Fitting a nanobody to a charged face of a helix-turn-helix domain

The chemical problem at this site was one of mixed charge. The target, a helix-turn-helix domain-containing protein from Alphaproteobacteria, presented acidic side chains and exposed loop backbone close to several arginines, with small nonpolar patches in between. A binder had to accommodate all of these at once.

The target sequence: MDGAVARAVKLINDGALDAESVVSLAMRLGISSRHLARLFERYVGATPRQLAKTLRVQRAKRLLDAGGRTMTDIAFQAGFGSLRRFNAAFAEFYGRAPSSLRAKKNRG

The starting nanobody (VHH): EVQLVESGGGQVETGGSLRLSCQASGSISSIGRMAWFRQRPGKEREFVATIFSSDGYITYGSSVKGRFTISRDNAKSTVYLQMNSLKPEDTAVYYCYAKKDGLASWGQGTQVTVSS

Here is the predicted structure of the unmutated complex.
């Protein structure tokens, strides 16, 4: 994987696109936003924002599976800005609402 | 898991200064970003400042830029928020934030009250 792409993925995972634009991310990497877009197309197969969304949903699923958290806590710990956005993105990825995947009350 | 403990809040007059501290403990070796957020009365939690571990990059919310400074002491796993030229609208609960492996951890918050 290209060194710039690896650095971009790490920064996205650390929340760069939570706080700043793709243009700003590209500037931090020393490349144009167009060049970053080409690298992501080639090596990732998704845009930087799509990757950020995927990572948030995957983190949310892991938190959901671990149990012991409210849906609000899961959303914010996974990096979503609101419960509404969490529900929408989760349903898009998993075909069902987050609450429908949780066992009815922890059995035990 | 990361635990965050804020300190340094309190009451101060308009124009005054306060310094907030947040110490991270637990599994802290791979924290990628630390930040401050605040929640003003009747408002949603809003971004204040952040600092990234990998490149030291810093950014501020527009309402605090030029007045607040975030800094980090890597040896102590502590992040600071120096708040100068405080205004009544800076009155809020200030939350420390850490992002490790993509997951956010939040402190319990510390109250800052700026009187007229």
């Amino acid at each position: 994987m290209d060194g710039a792409v690896a650095r971009a993925v790490k920064l996205i995972n650390d929340g760069a696109l939570d706080a700043e634009s793709v243009v700003s991310l590209a500037m931090r990497l020393g490349i144009s936003s167009r060049h970053l877009a080409r690298l992501f197309e080639r090596y990732v197969g998704a845009t930087p924002r799509q990757l950020a969304k995927t990572l948030r949903v995957q983190r949310a699923k892991r938190l959901l599976d671990a149990g012991g958290r409210t849906m609000t806590d899961i959303a914010f710990q996974a990096g979503f800005g609101s419960l509404r956005r969490f529900n929408a993105a989760f349903a898009e990825f998993y075909g069902r609402a987050p609450s429908s995947l949780r066992a009815k009350k922890n059995r035990g | 898991e990361v635990q965050l403990v804020e300190s340094g809040g309190g009451q101060v007059e308009t124009g005054g200064s306060l310094r907030l501290s947040c110490q991270a403990s637990g599994s802290i070796s791979s924290i990628g970003r630390m930040a401050w957020f605040r929640q003003r009365p009747g408002k949603e939690r809003e971004f204040v400042a952040t600092i990234f571990s990998s490149d030291g990059y810093i950014t501020y919310g527009s309402s605090v830029k030029g007045r607040f400074t975030i800094s980090r002491d890597n040896a102590k796993s502590t992040v600071y928020l120096q708040m100068n030229s405080l205004k009544p609208e800076d009155t809020a609960v200030y939350y420390c934030y850490a992002k490790k492996d993509g997951l956010a951890s939040w402190g319990q918050g510390t109250q800052v009250t700026v009187s007229s």

Residues are numbered sequentially along each chain, with no antibody numbering scheme. All structures and outcomes here were computed, with no assay behind them, so whether any design really binds is unknown.

In the starting model, the nanobody's R33 and K99 formed salt bridges with target D18. In CDR2, F52 lay across target D14, G15, A16 and R28, while D55 and Y57 also engaged R28. The CDR3 stretch from G102 to A104 met target R59, L63 and Q77. Each design made one substitution in the best sequence so far, the working design.

When G32S was introduced into CDR1, predicted binding declined. The glycine had only grazed target D14, and with serine the complex could not be modelled reliably. So light a contact does not explain the loss, though the loop may need glycine's backbone freedom.

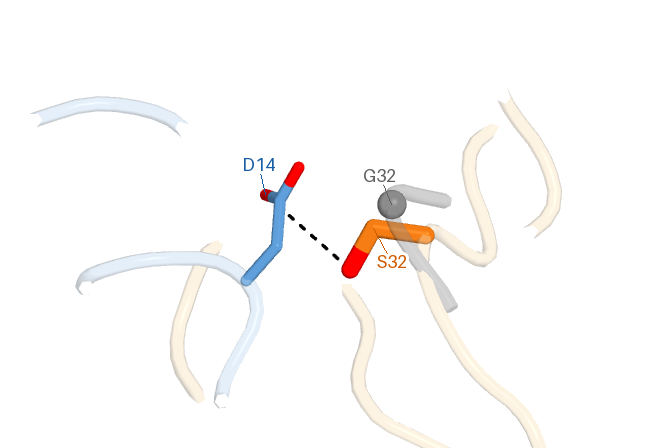
G32S near target D14, with the old side chain in gray, the new one in orange and target residues in blue. Dashes in these pictures mark polar contacts in a single prediction; a bond that most other predictions lack is treated as absent in the text.

Incorporating L103Y in CDR3 boosted predicted affinity greatly. Leucine had rested against target R59 and L63; tyrosine kept both contacts and added a hydrogen bond to R62. A flat ring with a polar tip plausibly suits a patch where a leucine sits among arginines. L103Y entered the working design.

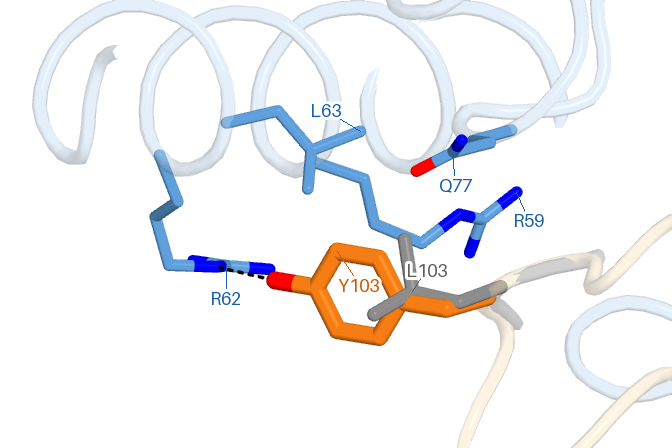
L103Y with target R59, R62, L63 and Q77.

Introducing Y57N into CDR2 decreased the computed affinity. Tyrosine had lain against target E20 and R28 and hydrogen-bonded to S24. The shorter asparagine kept only the R28 contact, and a new touch between binder E44 and target S82 evidently did not compensate. Y57 stayed.

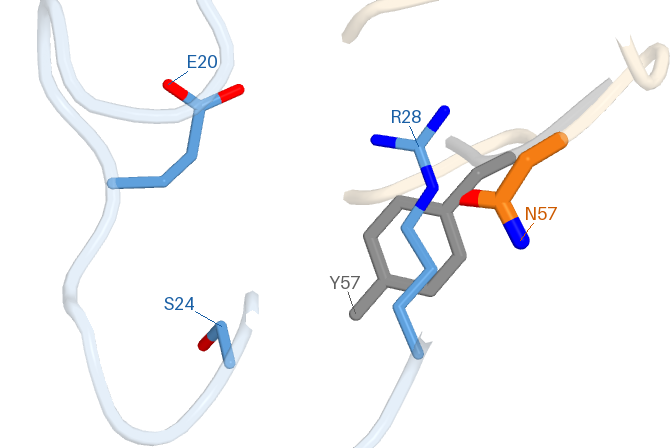
Y57N with target E20, S24 and R28.

The modelled grip of the T59S variant tightened. This CDR2 threonine had just brushed target A19 and E20, whereas serine made a hydrogen bond to E20. Both carry a hydroxyl, so removing the methyl group probably let it turn toward the carboxylate. T59S was carried forward alongside L103Y.

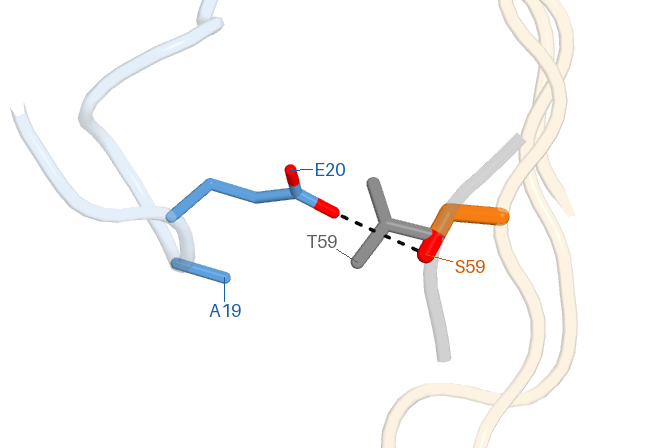
T59S with target A19 and E20.

Carrying Y57R, the binder was predicted to interact far more weakly than the working design, in which Y57 now hydrogen-bonded to target E20. Arginine still lay against E20 and R28 and formed a salt bridge with E20, but it brought positive charge close to R28. Repulsion may have added to the cost of losing the ring. Gains elsewhere, including a salt bridge from binder E44 to target R84, did not rescue it.

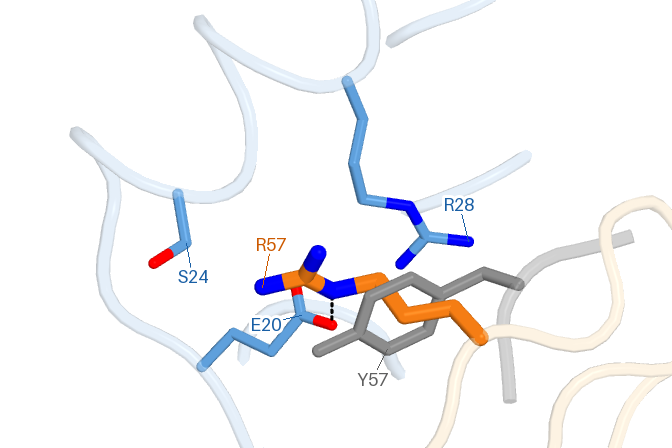
Y57R with target E20, S24 and R28.

The predicted effect of Y103K was strongly unfavorable. Lysine stayed against target R59 and reached Q77, but gave up L63 and the hydrogen bond to R62, and placed its charge near R69. Other contacts shifted too: binder E44 paired with target R85, while binder S59 lost E20. A cation seemed poorly suited to this basic patch.

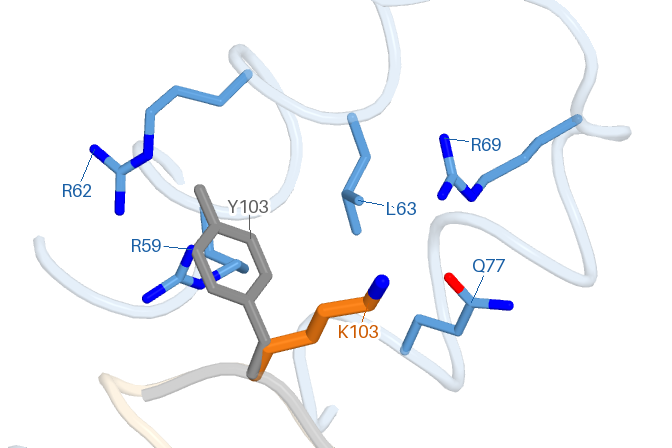
Y103K with target R59, R62, L63, R69 and Q77.

With A104H in CDR3, predicted binding fell sharply. Alanine had nestled against target Q77, with a hydrogen bond joining their backbones. Histidine yielded no dependable placement of the binder, so its contacts could not be read. Such a close main-chain approach probably leaves little room for a ring.

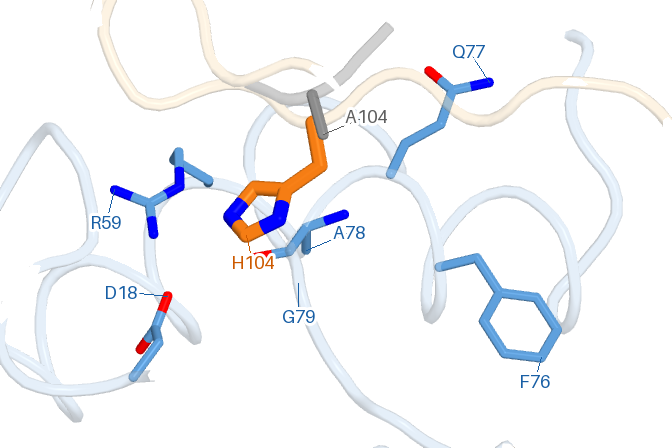
A104H with target Q77 and its neighbors, including F76, A78 and G79.

Making the substitution F52L greatly reduced the expected affinity. Phenylalanine had covered target D14, G15, A16 and R28, and with leucine the model settled on no trustworthy arrangement. Hydrophobicity alone was apparently insufficient, perhaps because a flat face fits exposed backbone and an arginine better than a branched chain does.

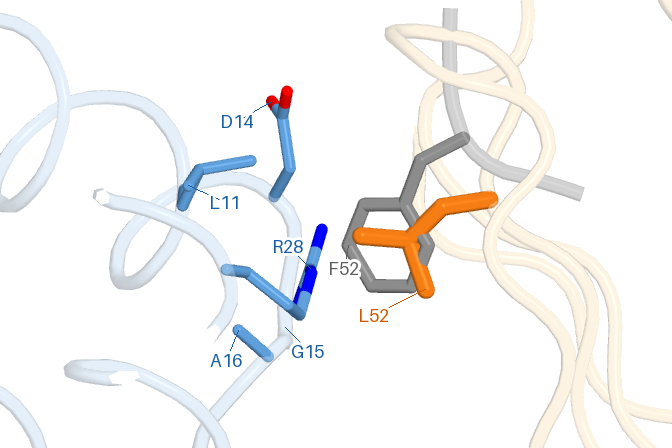
F52L with target L11, D14, G15, A16 and R28.

Introducing Y57K lowered the predicted affinity. Lysine remained against target R28 but lost tyrosine's packing and hydrogen bond with E20, and binder S59 let go of E20 as well. Opposite charge was not enough to secure that glutamate, and Y57 was retained.

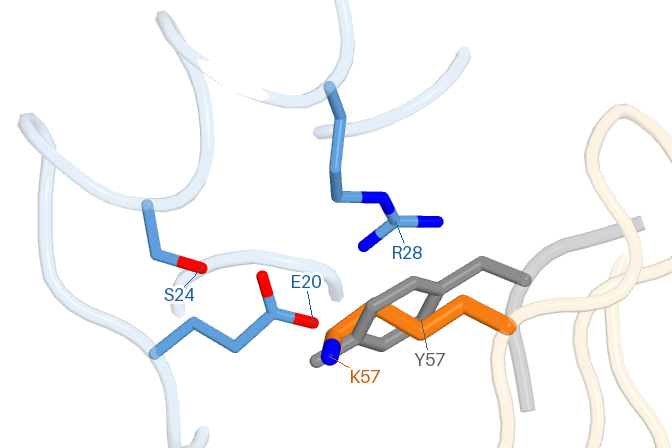
Y57K with target E20, S24 and R28.

The computed hold of the D55E variant loosened greatly. Aspartate had formed a salt bridge with target R28; glutamate kept it and reached R7 too. Elsewhere, binder R33 gained a hydrogen bond to the backbone of target G15 but lost its salt bridge with D18, and binder F47 met target A19 while Y57 no longer lay against E20. The longer side chain may have shifted the binder at the expense of more useful contacts.

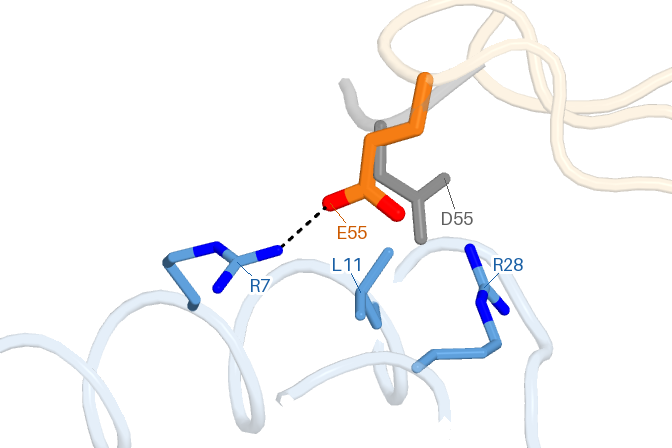
D55E with target R7, L11 and R28.

With Y103E, the modelled interaction was much weaker than that of the working design. An acid might seem a natural partner for the arginines here, yet glutamate only skimmed target R59, and tyrosine's contacts with L63 and R62 were gone. Covering this patch appeared to matter more than complementing its charge.

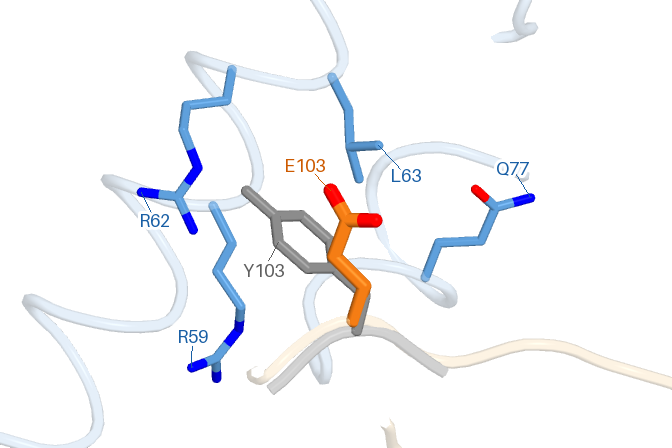
Y103E with target R59, R62, L63 and Q77.

K99F in CDR3 had a heavily unfavorable effect on predicted binding. Lysine had lain against target D14 and paired with D18, although it also sat near the like charge of R59. Phenylalanine gave no credible model of the complex. It cannot form the salt bridge, which was presumably worth more than any relief from repulsion.

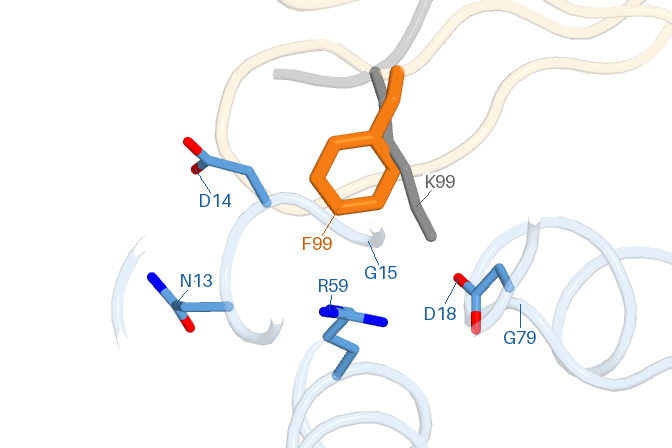
K99F with target N13, D14, D18 and R59.

When K99R was introduced, predicted binding improved. Arginine kept lysine's contact with target D14 and salt bridge with D18, still near R59, and added a hydrogen bond to the backbone of N13. Binder R33 also gained a hydrogen bond to the D14 backbone, and F52 reached target L11. The broad guanidinium group likely served carboxylate and backbone together better than an amine could. K99R joined L103Y and T59S in the working design.

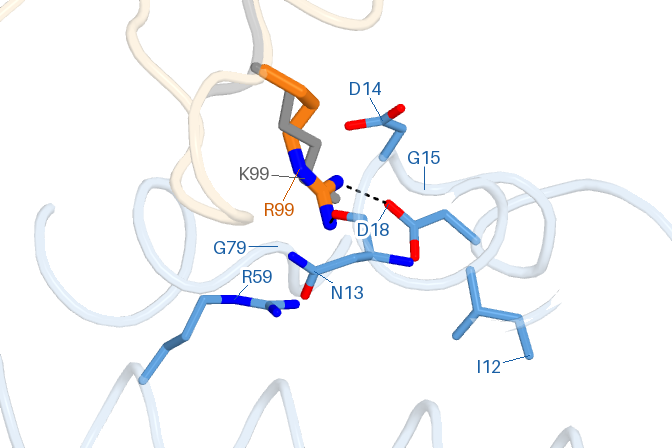
K99R with target N13, D14, D18 and R59.

Incorporating Y103R cut the computed affinity steeply. In the updated working design, tyrosine lay on target R59 and L63, though the R62 hydrogen bond was no longer evident. Arginine made only glancing contact with R59 and Q77, and binder Y57 and S59 both lost their hydrogen bonds to target E20. Like lysine and glutamate, it abandoned L63, suggesting that nonpolar packing was central at this position.

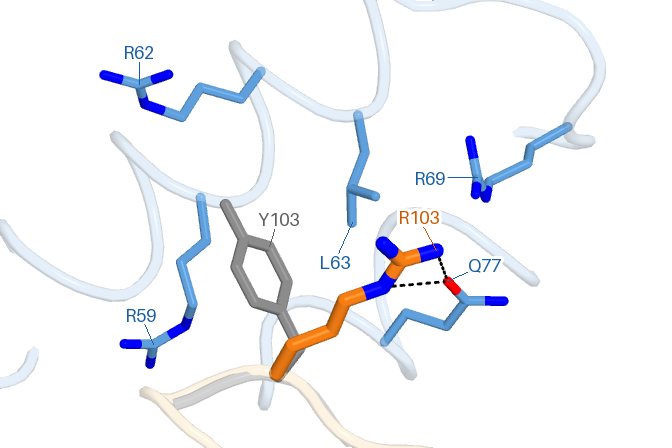
Y103R with target R59, R62, L63, R69 and Q77.

Introducing Y57E decreased the predicted affinity substantially. Glutamate touched target R28 without forming a salt bridge, and lost tyrosine's contacts with E20. Among other shifts, binder R33 switched its salt bridge from target D18 to E20. With asparagine and both cations also faring worse, the neutral aromatic ring seemed the best fit between these opposite charges.

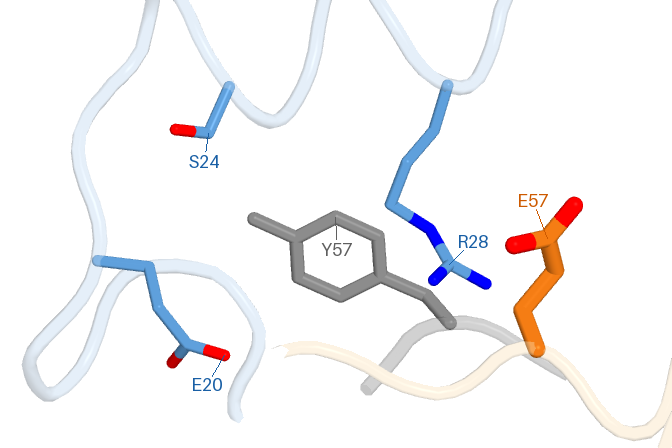
Y57E with target E20, S24 and R28.

The modelled grip of the S29R variant neither tightened nor loosened appreciably. Neither serine nor arginine at this CDR1 position made a persistent contact with the target, so the added charge apparently had no partner. S29 was kept.

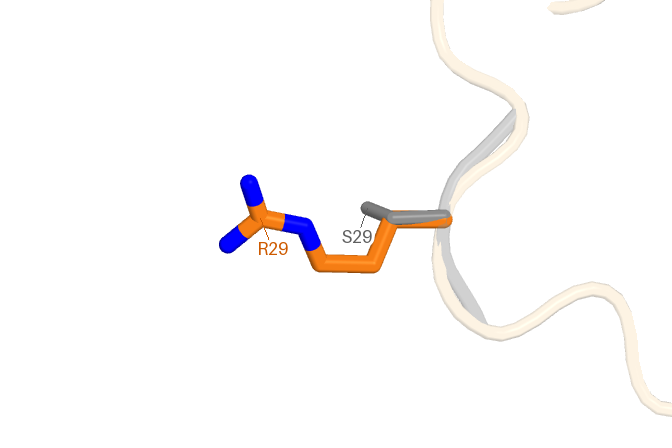
S29R, with no target residue close enough to be drawn.

The best design overall combined T59S, K99R and L103Y. It was predicted to bind far better than the starting nanobody, and its interface was modelled with confidence.

Its sequence: EVQLVESGGGQVETGGSLRLSCQASGSISSIGRMAWFRQRPGKEREFVATIFSSDGYISYGSSVKGRFTISRDNAKSTVYLQMNSLKPEDTAVYYCYARKDGYASWGQGTQVTVSS

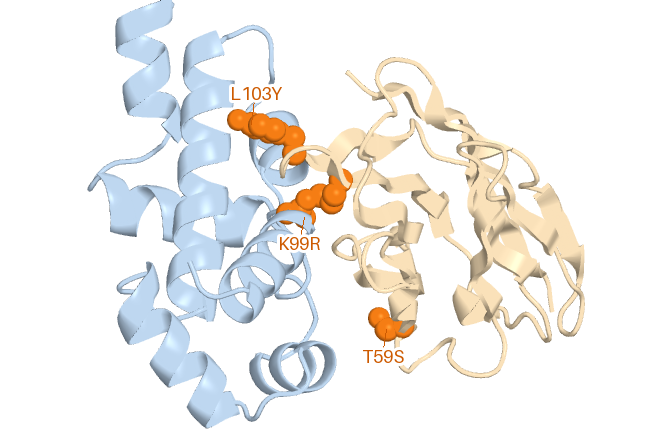
The whole final complex, with the target in pale blue, the binder in pale orange and the side chains that differ from the start as orange spheres.

For this target, the predictions favor cations that can reach both D18 and the backbone from N13 to G15, as the binder's R33 and R99 did, with arginine preferred to lysine at 99. They favor aromatic rings at three binder positions: phenylalanine at 52 over the target's D14 to A16 stretch, tyrosine at 57 between target E20 and R28, and tyrosine at 103 on target R59 and L63. Compact side chains were preferred at other positions, namely aspartate at 55 for target R28, serine at 59 for E20, alanine at 104 against Q77, and glycine at 32. Binder G102 also hydrogen-bonded to target R59, and framework R45 and W106 lay against target F76, though none of these was varied.

The predictions argue against charged side chains at binder positions 57 and 103, trading the ring at 52 for leucine, replacing the cation at 99 with a ring, and adding bulk at 32, 55 or 104. On this highly charged face, an extra salt bridge did not by itself improve predicted binding; the favored substitutions preserved the existing fit and added a hydrogen bond to it.